The target was the homoprotocatechuate degradation operon regulator HpaR, from Gammaproteobacteria.

Target sequence: MPKENEILSLLLVKARESAVSCVRPILAKHEITEQQWRVIRVLSDSEDINAQRLATDSCILSPSLSRILTRLSGDGIIIRKADKTDQRAQTIRLSAKGRRLHKKLLPLVEKEYQTLTKNVGKDTVNRLLPLLQKYSEYHPARPDA

Starting binder sequence: MTLEELIKRLLKELLDAYEGRLRPYLDHPDVRKAYEAIQAVKKEPVSVQYDAVFVLNGLVDEVIAAA

Predicted structure:
């Protein structure tokens, strides 16, 4: 394994941890994990979305997503609706409680990210965005998409 | 600093960070088990530590959430 890719993989984990750590305290005050917040954010931009699409858009693997959806449903934050023709095509949306939670948390999370951007440097963040976008589009060893 | 030295430093920083996140919750059995696993990983070769930090990244979140 090339040493550059090994270092890059570790740096990406560490950078993600830095970004997530800035919002964990405020999310924890509302009994929300960062993974749960990613689900809520994706659902806030959608009306009804199937579980497979939600896993892709939230970057959460299906076993973990299943546990997260069960917990959010139990807390009344999401509504899961069976597809009339196929139970496996279950769709998910935010409940009224979930939309209120998103509206309450979004500005608080954005404030924490603004502080992170200030500490890292706005120029650094602006340089990183296009590089990370290009990096994330690579799909090795996939003969098709 | 060599690339190998940088890798060792990054692994140490990640393992220490995971350990620190677990420390307040050590009274919970699953958290204590994860904490002890991290101590064992720190004694392993770099290649074992490398593979372990990617598993631990998710595991630490899961055990804290369950506590």
């Amino acid at each position: 394994m090339p040493k550059e890719n090994e270092i890059l993989s570790l740096l990406l984990v560490k950078a993600r941890e830095s970004a997530v750590s800035c919002v964990r305290p405020i999310l924890a005050k509302h009994e929300i994990t960062e993974q749960q917040w990613r689900v809520i954010r994706v659902l806030s931009d959608s009306e009804d979305i199937n579980a497979q699409r939600l896993a892709t858009d939230s970057c959460i693997l299906s076993p973990s997503l299943s546990r997260i959806l069960t917990r959010l449903s139990g807390d009344g934050i999401i509504i899961r609706k069976a597809d009339k023709t196929d139970q496996r095509a279950q769709t998910i949306r935010l409940s009224a409680k979930g939309r209120r939670l998103h509206k309450k948390l979004l500005p608080l999370v954005e404030k924490e990210y603004q502080t992170l951007t200030k500490n890292v440097g706005k120029d650094t963040v602006n340089r990183l965005l296009p590089l990370l976008q290009k990096y994330s589009e690579y799909h090795p060893a996939r003969p098709d998409a | 600093m060599t690339l190998e030295e940088l890798i060792k430093r990054l692994l140490k920083e990640l393992l220490d960070a995971y350990e620190g996140r677990l420390r307040p919750y050590l009274d919970h059995p699953d958290v204590r088990k994860a904490y002890e696993a991290i101590q064992a990983v720190k004694k392993e070769p770099v290649s074992v530590q490398y593979d372990a930090v990617f598993v631990l990244n998710g595991l630490v979140d899961e055990v804290i959430a369950a506590a």

Every structure and every effect on binding described here was a computed prediction, presumably a reasonable guess but never a measurement.

The first variant made the change A65D in the binder's third helix and ranked higher than the starting design. The alanine had only grazed target T33. The aspartate rested against T33, hydrogen-bonded to target Q36, and formed both a salt bridge and a backbone hydrogen bond with target R71. A carboxylate probably suited this polar, positively charged patch in a way a methyl group could not. Although binder R21 lost its salt bridge to target E17, this variant became the incumbent, the design to beat.

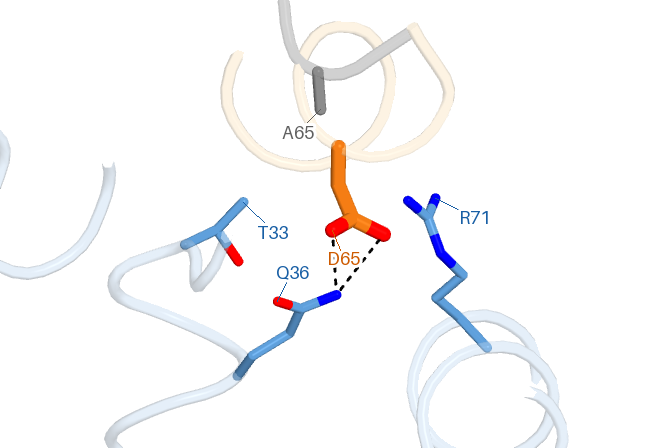
A65D with target T33, Q36 and R71, showing the old side chain in gray, the new one in orange and the target's residues in blue. The close-ups each come from a single predicted structure, whose polar contacts are dashed; the text goes by what most predictions agree on, which may be fewer bonds.

Combining E13L in the first helix with D65F gave a variant that ranked lower, and it could not be placed reliably on the target. In the incumbent, binder E13 had formed a salt bridge with target K14, and D65 had formed one with target R71. Both acids were replaced by hydrophobic residues unable to pair with those charges. That plausibly explained the drop, though the blame could not be divided between them.

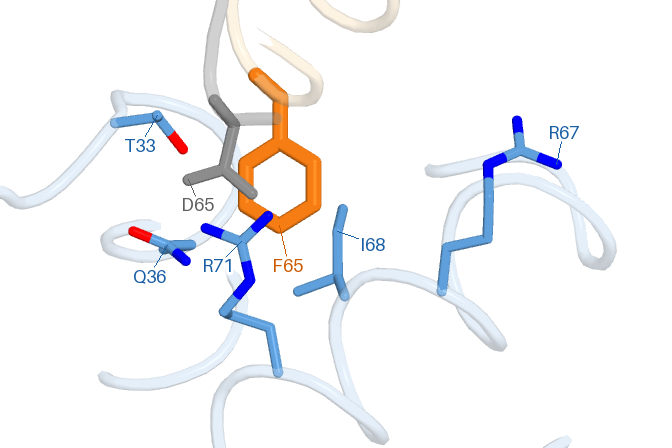
D65F with target T33, Q36, R67, I68 and R71.

E62Y, alone in the third helix, ranked lower. The glutamate had made a salt bridge with target R67, whereas the tyrosine merely lay against that arginine, and binder D65 lost its contact with target T33. An aromatic ring can sit well beside an arginine, but here it seemed a poor substitute for an opposite charge.

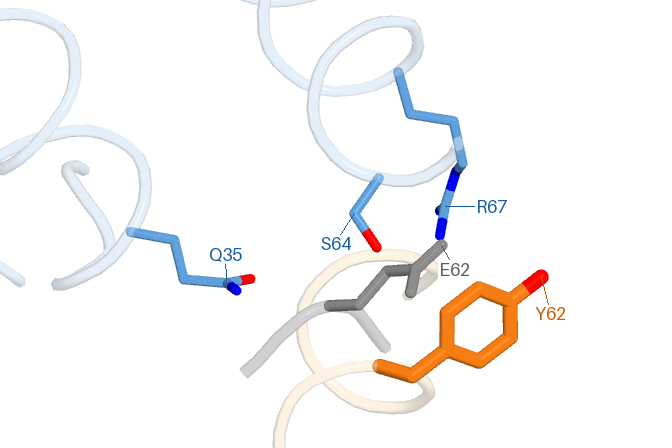
E62Y with target Q35, S64 and R67.

With A17I in the first helix, the design ranked higher. The alanine had made no consistent contact, while the longer, branched isoleucine reached target E17. A glutamate has a nonpolar stem beneath its charged tip, so the isoleucine may have been filling a gap alongside it. Binder D65 also picked up a salt bridge with target R67. A17I joined A65D in the incumbent.

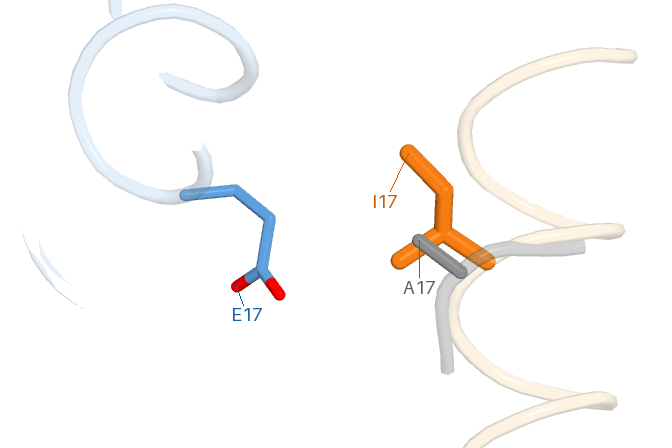
A17I with target E17.

The change D61L in the third helix ranked far lower and left the binding mode uncertain. In the incumbent, this aspartate had formed a salt bridge with target R16 and touched Q35, while sitting near the like charge of target E34. Leucine removed that possible repulsion, but it also gave up the salt bridge and offered no hydrogen bonding. A purely hydrophobic side chain was probably a bad match for such polar surroundings.

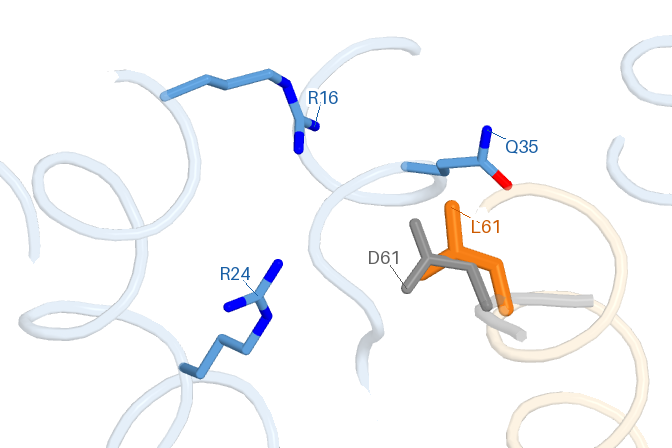
D61L with target R16, R24 and Q35.

A variant carrying N57L and E62Y, both in the third helix, ranked far lower, with no dependable arrangement of the two chains. Binder N57 had only brushed target V13 and R16. E62, by then, had a hydrogen bond to target S64 as well as its salt bridge to R67. Since E62Y had already hurt by itself, it was a likely contributor. N57L may have added to the damage, but the incumbent had changed since that earlier test.

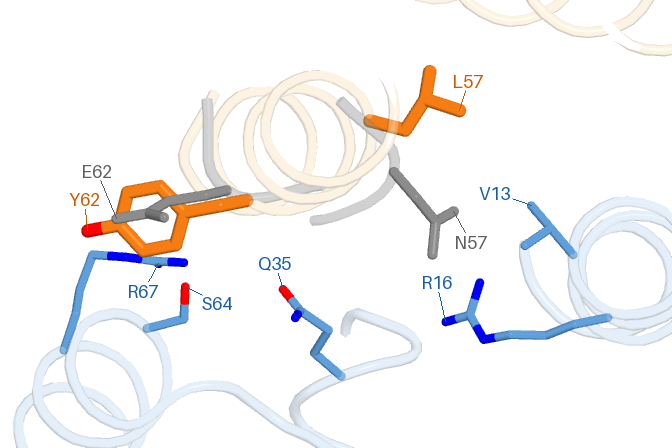
E62Y and N57L laid onto the earlier design's pose, with target V13, R16, Q35, S64 and R67.

Y50E together with E62P also ranked far lower, and the prediction did not settle on a convincing complex. Binder Y50, in the third helix, had lain against target E6 and L10. A glutamate there would trade a broad ring for a negative charge beside another acid and a leucine. Proline at 62 would give up the bonds to target S64 and R67 and could distort the helix. Either change might have been enough.

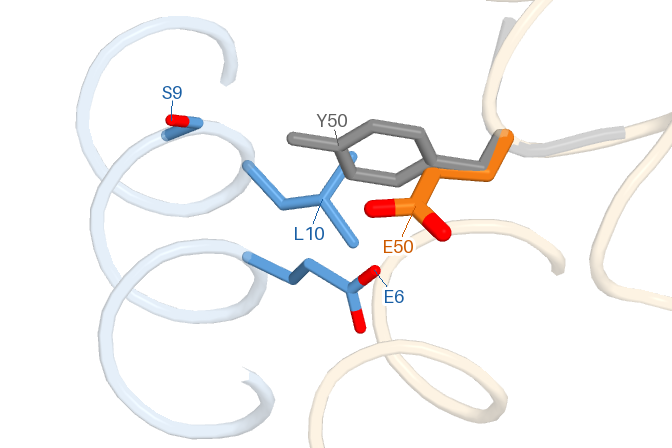
Y50E laid onto the earlier design's pose, with target E6, S9 and L10.

Pairing R21L with E62G produced a design that ranked far lower and had no trustworthy docking position. Binder R21, in the first helix, had rested against target R24 despite their matching charges, so leucine removed a possible repulsion. Any benefit went unseen next to the glycine, which stripped away the side chain serving target S64 and R67 and tends to weaken helices. The effect of R21L itself remained unknown.

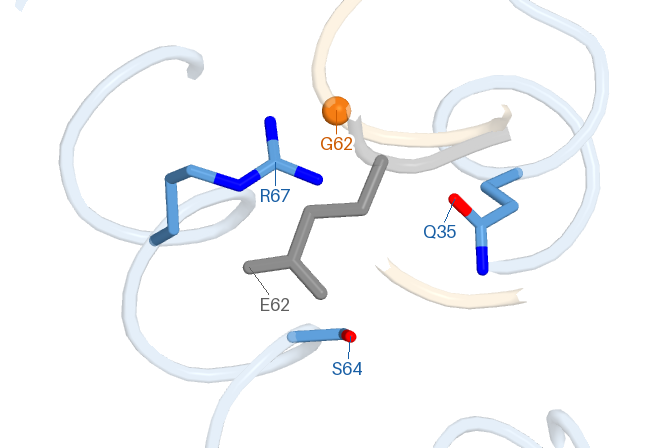
E62G laid onto the earlier design's pose, with target Q35, S64 and R67.

L3M and L14V, both in the first helix, ranked about level with the incumbent. Methionine kept the leucine's contacts with target K3 and I7 and added E4. The shorter valine still touched target V13 but no longer reached K14. Elsewhere, binder E62 stopped nestling against target R67, and D65 lost its salt bridge to it. Small gains and losses may have cancelled, and neither change was kept.

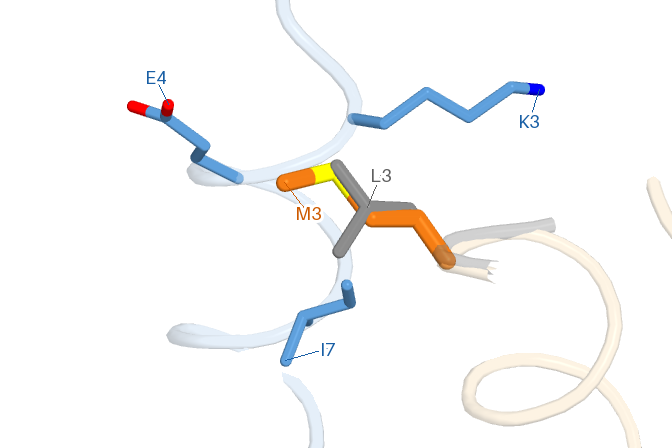
L3M with target K3, E4 and I7.

When L14Y was combined with R21K, the variant ranked far lower and its position on the target became unclear. Binder L14 had fitted against target V13 and K14, where a bulky tyrosine may have lacked room, given that the smaller valine had been tolerated. Lysine at 21 preserved the positive charge near target R24 but lost arginine's flat guanidinium group, which can stack with another. Neither explanation was tested separately.

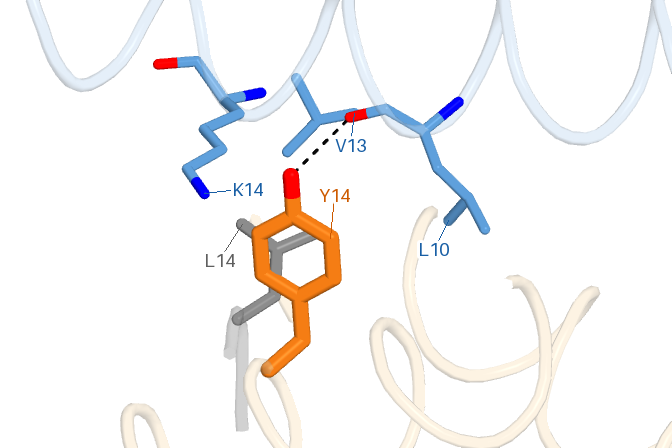
L14Y with target L10, V13 and K14.

The pair L11Q and G58Q ranked higher. In the first helix, Q11 touched target L10 just as the leucine had. In the third, glycine had offered no lasting contact, and Q58 now reached target L61. Binder E62 settled against target S64 instead of R67, and D61 lost its salt bridge with target R16. The added contact and glutamine's greater liking for helices made G58Q an appealing explanation, but the credit belonged to the pair, and both were carried forward.

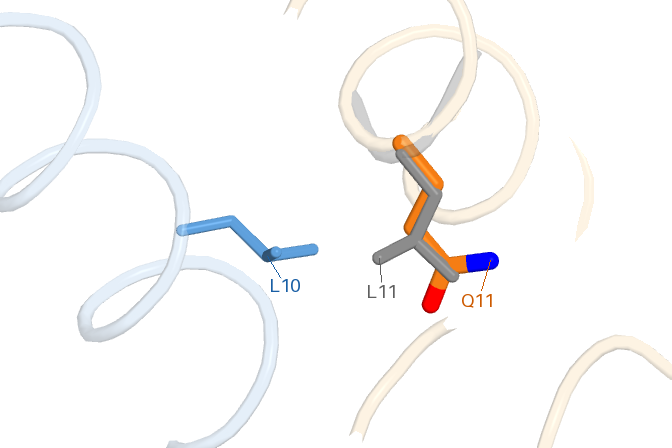
L11Q with target L10.

Changing L3D and E62D together gave a design that ranked higher. Near the start of the first helix, D3 kept the contacts with target K3 and I7 and added a hydrogen bond to the backbone of K3. At 62, the glutamate had been engaging only target S64, while the shorter aspartate kept that hydrogen bond and restored the contact and salt bridge with R67. Binder Q58 moved from target L61 to a hydrogen bond with Q35. Better-placed polar groups at either site could have explained the gain, and both changes entered the incumbent.

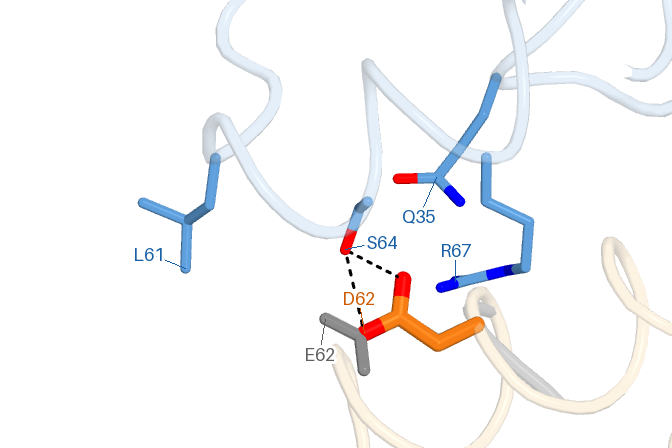
E62D with target Q35, L61, S64 and R67.

F54G with D62Q, both in the third helix, ranked far lower. The phenylalanine had covered target S9, L10 and V13, and glycine retained none of those contacts. Glutamine at 62 still hydrogen-bonded to target S64 but lost R67, and binder Q58 lost its bond to target Q35. The variant thus sacrificed both a hydrophobic patch and a charge pair, each of which may have contributed.

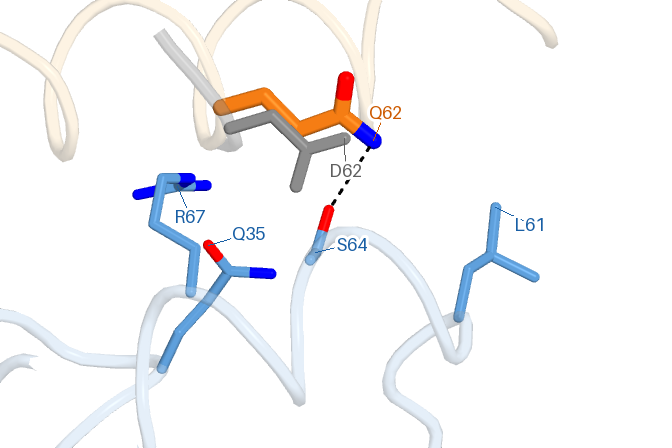
D62Q with target Q35, L61, S64 and R67.

The ranking was essentially unchanged by Y50F plus D61Q. Phenylalanine met target E6 and L10 as tyrosine had, suggesting that the ring mattered more than the hydroxyl. Glutamine at 61 kept the contact with target Q35 and removed the like charge near E34, with no net benefit. Unlike the earlier leucine, it was polar, and it replaced an aspartate that had already lost its bridge to target R16. The incumbent stayed.

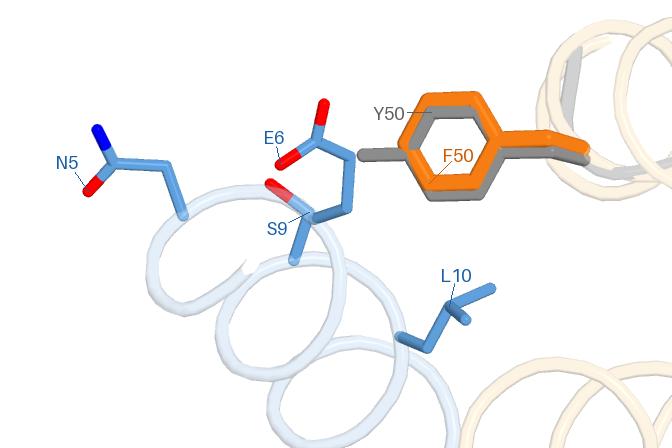
Y50F with target N5, E6, S9 and L10.

I7M, in the first helix, ranked about the same as the incumbent and was not adopted. Isoleucine had touched target K3, I7 and L10, and methionine kept these while also reaching E6. Either hydrophobic side chain apparently covered this surface adequately.

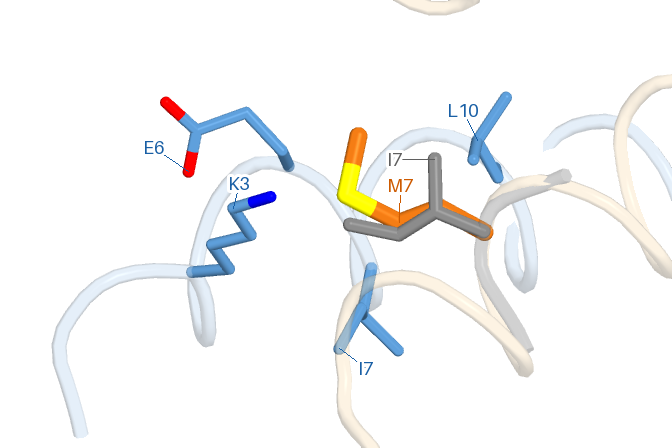
I7M with target K3, E6, I7 and L10.

For the neighbouring change L6M, the result was a near tie, so the leucine was retained. Both side chains leaned on target I7, although binder I7 lost touch with target K3 in the variant. A similarly sized nonpolar residue seemed to do the same job.

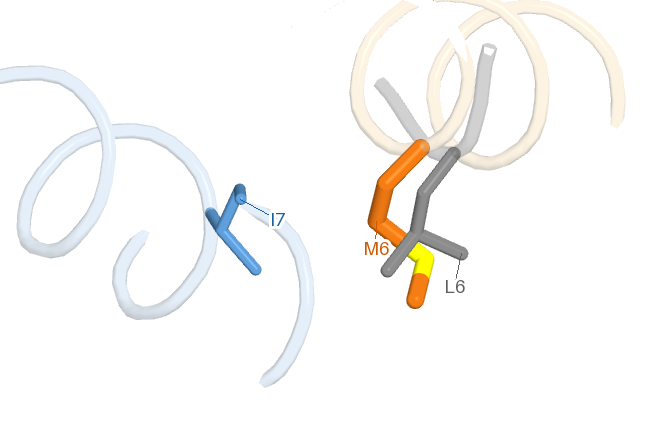
L6M with target I7.

L10F combined with D61N ranked neither clearly higher nor lower, and the incumbent was kept. In the first helix, phenylalanine preserved the leucine's contacts with target L10 and L11 and extended to K14, while binder E13 ceased to lie against that lysine. The ring may therefore have swapped one contact for another. Asparagine at 61 still touched target Q35 and, like glutamine, removed the charge near E34 without evident gain.

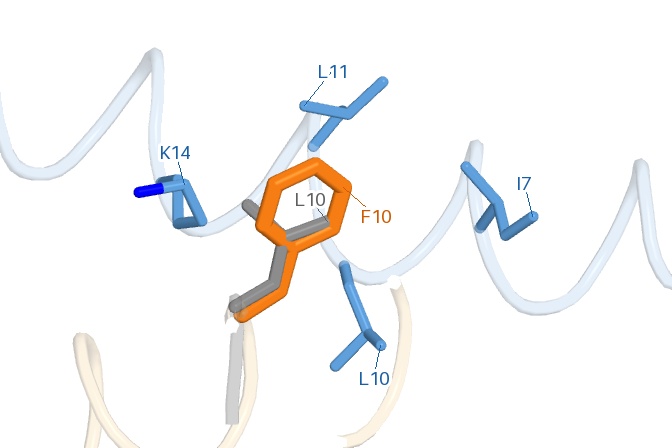
L10F with target I7, L10, L11 and K14.

The best design overall carried L3D, L11Q, A17I, G58Q, E62D and A65D. It ranked far higher than the start and had a confidently predicted interface.

Final binder sequence: MTDEELIKRLQKELLDIYEGRLRPYLDHPDVRKAYEAIQAVKKEPVSVQYDAVFVLNQLVDDVIDAA

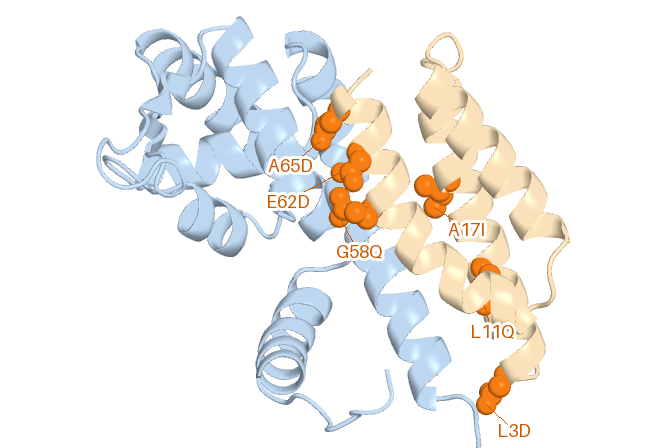
The whole final complex, with the target in pale blue, the binder in pale orange and the side chains that differ from the start as orange spheres.

Taken together, the predictions favored a binder that served two kinds of surface. The nonpolar stretch around target I7, L10, L11 and V13 was covered by hydrophobic residues at binder 6, 7, 10 and 14 and aromatic rings at 50 and 54. Conservative swaps there were generally neutral, while variants that removed a ring or put tyrosine at 14 ranked far lower, always alongside another change. Isoleucine was preferred to alanine at 17, and binder E13 supplied an acid for target K14. Aspartate at 3 and glutamine at 11 fitted beside this patch, each introduced as part of a pair.

On the polar surface, the predictions favored acids at binder 62 and 65. In the final model, D62 engaged target S64 and R67, while D65 hydrogen-bonded to target T33 and Q35, touched I68 and made a backbone hydrogen bond with R71. Glutamine at 58 also bonded to target Q35, and position 61 appeared to need a polar side chain, though not necessarily a charged one. The clearest things to avoid were leucine at 61 and loss of the acid at 62, since every variant lacking that acid ranked lower.